Q: The target is a cupredoxin domain-containing protein from Phenylobacterium.

Target sequence: MAIHRRGLMLSAAAAAALPPLAHAQADEPVLVTIPKTRTAFEPGEVTITSGQTVRWRNRSIVEHSVVCDPTQPKDPASSALPDGAKPFDSGPFKDGATFEHRFETPGTYVYFCREHEGMGMVGKVIVTA

Starting minibinder: QSMKGMSKIEKEEYMFRQMLIRPYRSLRKAGGRRNLAKAEFIIDYLLKQFPDNAELKQLKAEE

The two are predicted to dock like this:
Amino acid sequence: MAIHRRGLMLSAAAAAALPPLAHAQADEPVLVTIPKTRTAFEPGEVTITSGQTVRWRNRSIVEHSVVCDPTQPKDPASSALPDGAKPFDSGPFKDGATFEHRFETPGTYVYFCREHEGMGMVGKVIVTA
Amino acid sequence: QSMKGMSKIEKEEYMFRQMLIRPYRSLRKAGGRRNLAKAEFIIDYLLKQFPDNAELKQLKAEE
């Protein structure tokens, strides 16, 4: 478990091997970038815990989208949702714009760029409980 | 340029360039002050990212 710790106070930590997180750091989104120079999601796969937010930032002047909805792709492999999760669709965004989504339901989410599915522009979010 | 033999990253970069070169060429062909300014923005953006790319350098030189 990687812990980025801030503001945790320990008055008598001699017995604690590692101070646990007193609470989740839910306010810091996990960043996925669309690079200035490629039709790709970077990283192509992220693993997060339930309740975390992913932020997509499009660094290029080319319009892209984040679509997680199994009813939309031309290739069924381009999208998947866990049972009970709601689909989402960013619409087009470009040039430094961002899209955020908070993930609740554990499982594997496969998403794609609507504009560039045919180029293999697909990503994955793995949500753990 | 053929994508045969390219790495994944090289293919993604090639496809990105082609997505911008197409409108660049169309704007150059259409002509006029506004269109040429838009074309110049595109080619300058591409050359900033790929300064040694032969196709881009050729396109710029043909202006």

A: Every structure and shift in binding described here is a computed prediction, not an experimental observation.

Q: What does asparagine in place of the binder's Leu20 do?

A: By the model, the design is much less likely to bind. Leu20, in the first helix, lies against the target's Ile61 and Val62, and the variant has no reliable pose. A polar amide probably suits that greasy patch poorly.

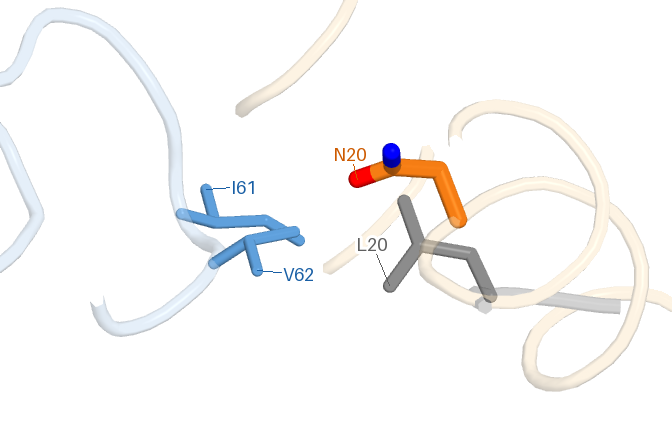
Asparagine (orange) in place of Leu20 (gray), with the target's Ile61 and Val62 (blue). Dashes in these pictures mark polar contacts in a single prediction; the text goes by what most predictions agree on, which may be fewer bonds.

Q: And threonine in place of Glu13, in the same helix?

A: Predicted binding becomes less likely. Glu13 rests against the target's Arg38, and with threonine the model cannot place the binder confidently. A short, branched side chain may lack the reach.

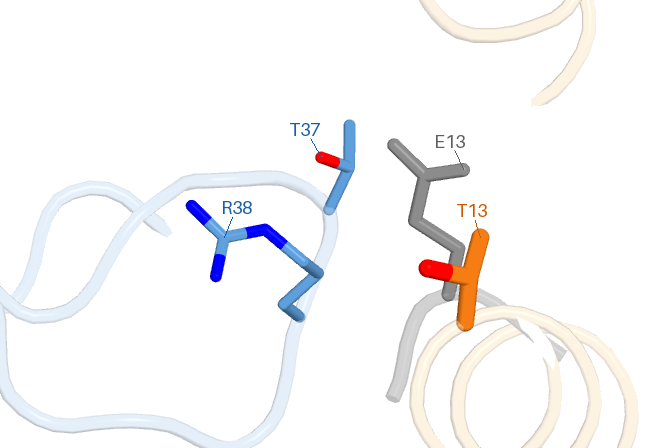
Threonine in place of Glu13, with the target's Thr37 and Arg38.

Q: What about tyrosine in place of Met15, with valine in place of Leu20?

A: The modelled chance of binding falls sharply. The original first-helix residues touch the target's Met119, Ile61 and Val62, but the new pose is uncertain. Tyrosine may be too bulky, or valine too short.

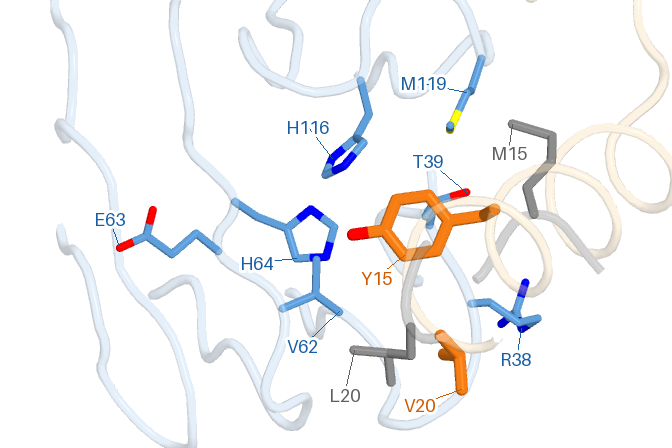
Tyrosine in place of Met15 and valine in place of Leu20, overlaid on the earlier pose near the target's Val62, His116 and Met119.

Q: Tyrosine in place of Ile9, and aspartate in place of Glu12?

A: The model finds this less likely to bind. Both original residues sit in the first helix against the target's Arg38, Glu12 forming a salt bridge. No dependable pose emerges, so either the larger ring or the shorter acid could be responsible.

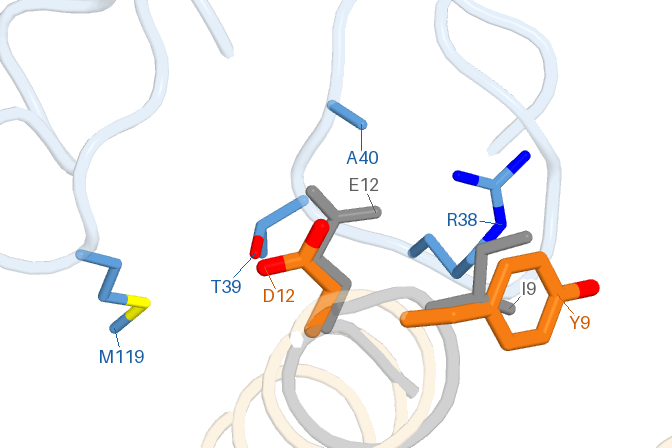
Tyrosine in place of Ile9 and aspartate in place of Glu12, near the target's Arg38 and Thr39.

Q: How do glutamine in place of Glu13 and methionine in place of Leu20 fare?

A: Binding is predicted to be less likely. The old contacts with the target's Arg38, Ile61 and Val62 give way to an uncertain pose. Methionine is hydrophobic too, but may fit differently; this round cannot separate the changes.

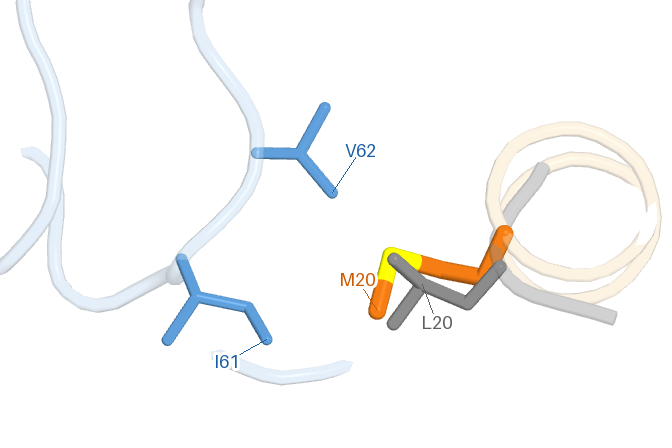
Methionine in place of Leu20, with the target's Ile61 and Val62.

Q: Arginine in place of Glu12, with leucine in place of Glu13?

A: That is far less likely to bind, by the model, and no trustworthy pose results. Two acids beside the target's Arg38 are gone, and the added positive charge could repel it.

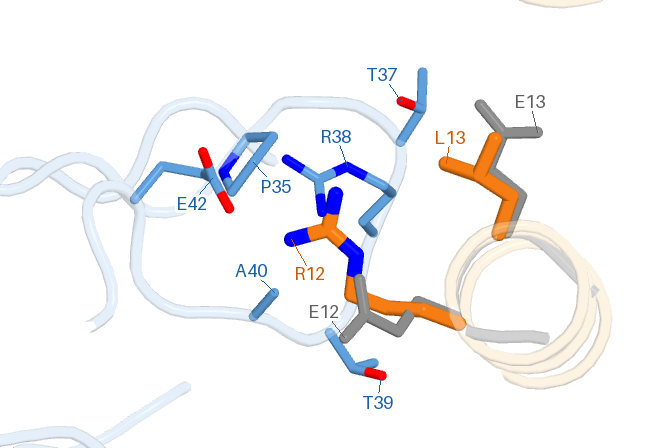
Arginine in place of Glu12 and leucine in place of Glu13, overlaid on the earlier pose near the target's Thr37 and Arg38.

Q: What about glutamine in place of both Glu12 and Met15?

A: The model makes this more likely to bind, and it becomes the working design. Gln12 still lies against the target's Arg38, trading the salt bridge for a hydrogen bond, while Gln15 touches Met119 as methionine did. A neutral amide seems an adequate partner for the arginine, though neither change can claim the gain alone.

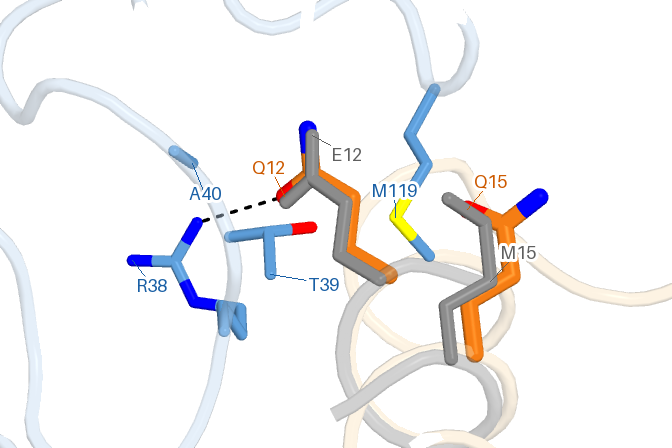
Glutamine in place of Glu12 and Met15, near the target's Arg38 and Met119.

Q: From there, glutamate in place of Ile9 and lysine in place of Arg34?

A: The predicted likelihood of binding drops. Glu9 touches the target's Arg38 as isoleucine did, and the binder's position 34, in the second helix, has no lasting target contact either way. The contacts don't explain the loss.

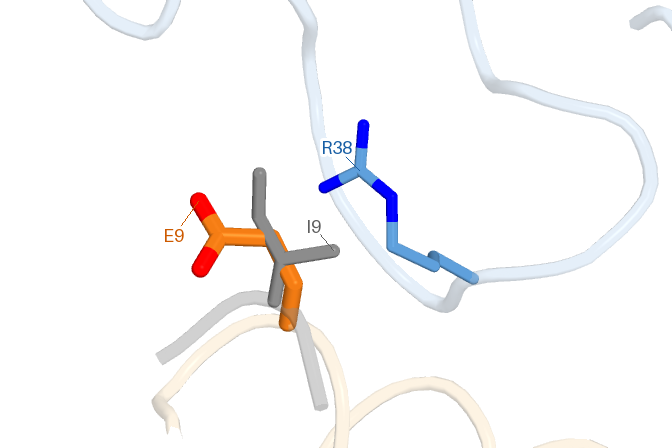
Glutamate in place of Ile9, with the target's Arg38.

Q: Glutamate in place of Ile9 again, with histidine in place of Gln49?

A: By the model, binding is about as likely as before, so neither is kept. Glu9 stays against the target's Arg38, and His49, in the second helix, takes over glutamine's contact with Thr37. The binder's Met19 also picks up the target's Met119. Lys34 may have caused the previous loss, or His49 may be offsetting a cost of Glu9.

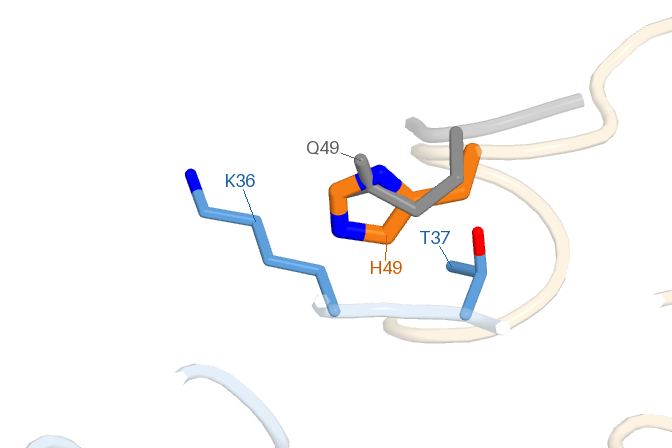
Histidine in place of Gln49, with the target's Lys36 and Thr37.

Q: And lysine in place of Ala30, with histidine in place of Gln49?

A: The prediction is essentially unchanged, and the working design stands. Position 30, in the first helix, makes no stable target contact with either residue. His49 reaches the target's Lys36 as well as Thr37, without evident benefit.

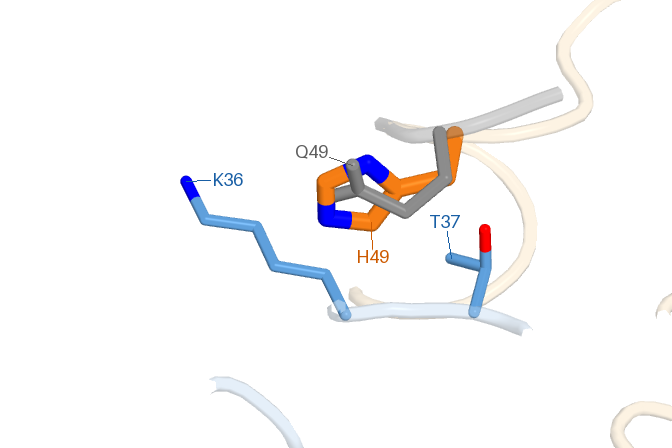
Histidine in place of Gln49, beside the target's Lys36 and Thr37.

Q: What does threonine in place of Leu20 do?

A: It leaves the design much less likely to bind, by the model. Leucine covers the target's Val62 in the working design, while threonine yields no reliable pose. As with asparagine, a smaller, more polar side chain probably covers that surface badly.

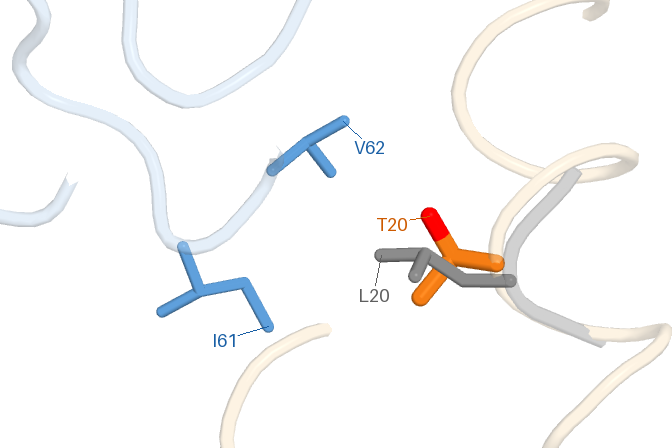
Threonine in place of Leu20, overlaid on the earlier pose with the target's Ile61 and Val62.

Q: Lysine in place of Phe41, with histidine in place of Gln49?

A: Binding becomes more likely in the model, and both changes join the working design. In the second helix, Lys41 gives up phenylalanine's contact with the target's Ile61. His49 touches Lys36 and Thr37, and the binder's Met19 gains Met119. Since His49 brought no net gain in earlier pairings, Lys41 or the combination may matter, but the contacts don't show why.

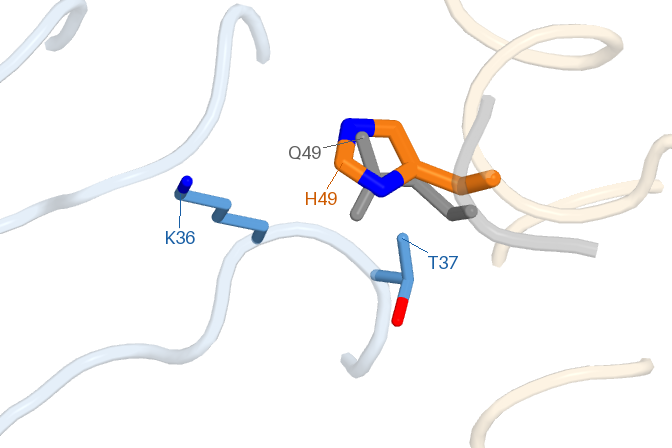
Histidine in place of Gln49, next to the target's Lys36 and Thr37.

Q: How about glutamate in place of Pro23?

A: This is more likely to bind, by the model, and is carried forward. Neither residue holds a contact with the target, and the binder's Met19 loses the target's His116, so contacts offer no explanation. Proline disrupts helical hydrogen bonding, and replacing it may steady the first helix.

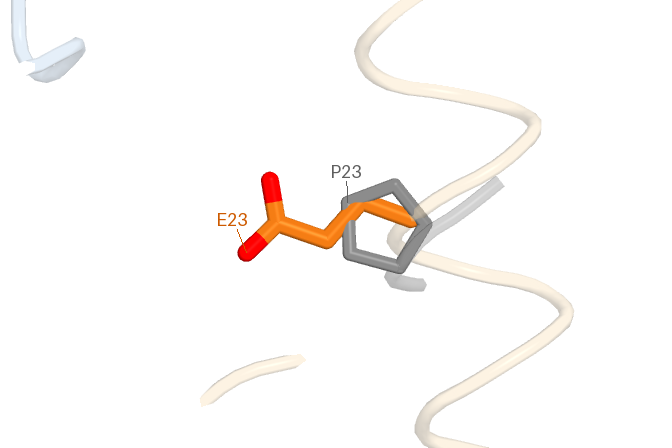
Glutamate in place of Pro23, with no target residue close enough to draw.

Q: Tryptophan in place of both Gln12 and Tyr45?

A: The model rates binding far less likely. Gln12 hydrogen-bonds to the target's Arg38. Tyr45, in the second helix, hydrogen-bonds to the target's backbone at Lys36 and lies against Lys36 and Ile61. The variant's pose is uncertain; either large ring might crowd the interface.

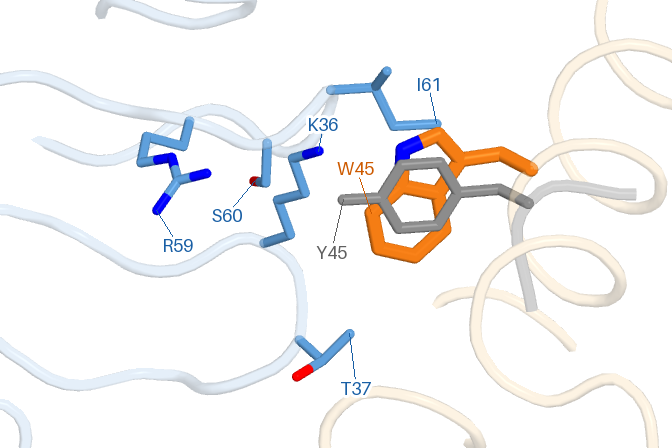
Tryptophan in place of Tyr45, with the target's Lys36, Ser60 and Ile61.

Q: And leucine in place of Gln12, with tryptophan in place of Tyr45?

A: Again the predicted chance of binding falls steeply. Trp45 keeps tyrosine's contacts, including the backbone hydrogen bond, and adds the target's Ser60. Leu12 touches Arg38 but cannot hydrogen-bond to it. That lost bond is a plausible cause, though tryptophan, shared by both rounds, could also be costly.

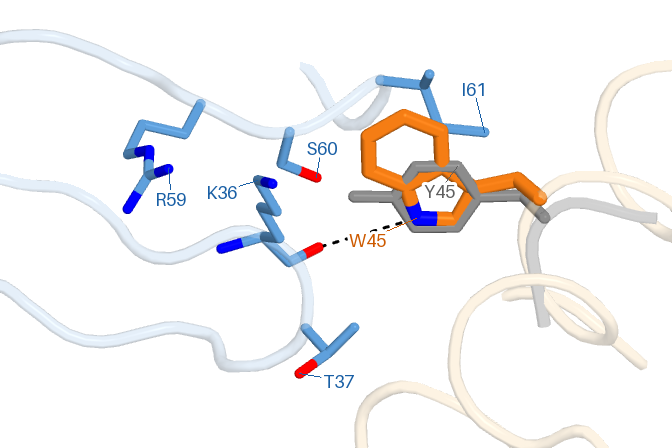
Tryptophan in place of Tyr45, near the target's Lys36, Thr37 and Ile61.

Q: Glutamine in place of Glu13, on its own?

A: The design is about equally likely to bind, by the model, so Glu13 stays. Glutamine rests against the target's Arg38 just as glutamate does, suggesting that length matters more than charge here. It also casts suspicion on Met20 in the earlier pairing, although the surrounding design has changed.

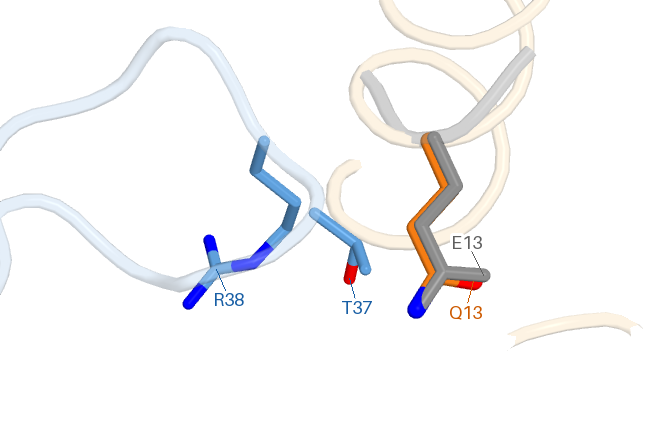
Glutamine in place of Glu13, with the target's Thr37 and Arg38.

Q: Methionine in place of Gln15, with proline in place of Ala54?

A: Predicted binding hardly moves, and neither is kept. Met15 rests on the target's Met119, which glutamine only grazes, while position 54, in the third helix, has no lasting target contact before or after. This hints that Gln12 mattered more than Gln15 in their joint gain.

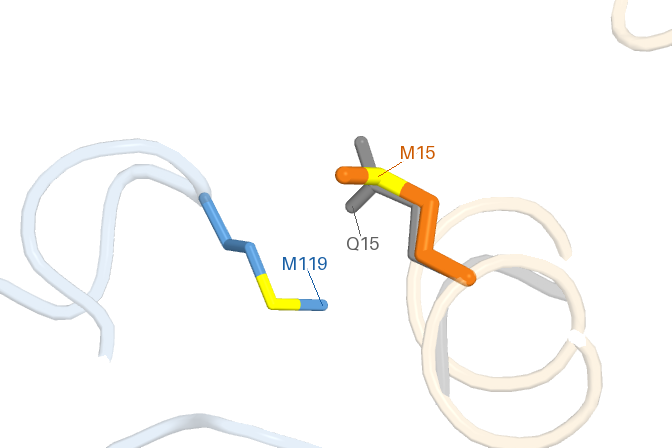
Methionine in place of Gln15, with the target's Met119.

Q: Which design is best overall?

A: The one carrying Gln12, Gln15, Glu23, Lys41 and His49. By the model it is much more likely to bind than the start, and its interface is confidently predicted.

Final sequence: QSMKGMSKIEKQEYQFRQMLIREYRSLRKAGGRRNLAKAEKIIDYLLKHFPDNAELKQLKAEE

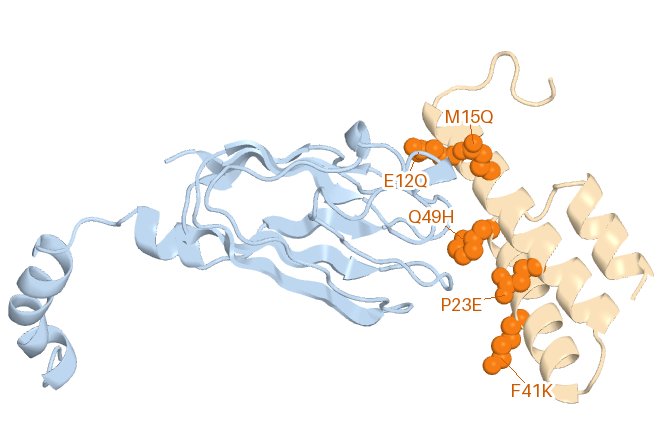
The whole final complex, with the target pale blue, the binder pale orange and the side chains that differ from the start as orange spheres.

Q: What does this target want from a binder?

A: The predictions favor a first helix that surrounds the target's Arg38 with Ile9, a hydrogen-bonding glutamine at 12 and a long polar side chain at 13. Further along, they favor leucine at 20 against the target's Val62. The binder's hydrophobic Phe16 and Met19, never varied, together cover the target's Thr37 through Thr39, Val62 and Met119.

Beyond that helix, the favored design has Tyr45 bonded to the target's Lys36 backbone, with His49 and Phe50 against Thr37. Position 15 appears to accept glutamine or methionine, and 41 needs no aromatic ring.

The predictions disfavor small polar residues at 20, threonine at 13 and proline at 23. Arginine, aspartate, leucine or tryptophan at 12, and tryptophan at 45, also look risky, though each appears only alongside another change.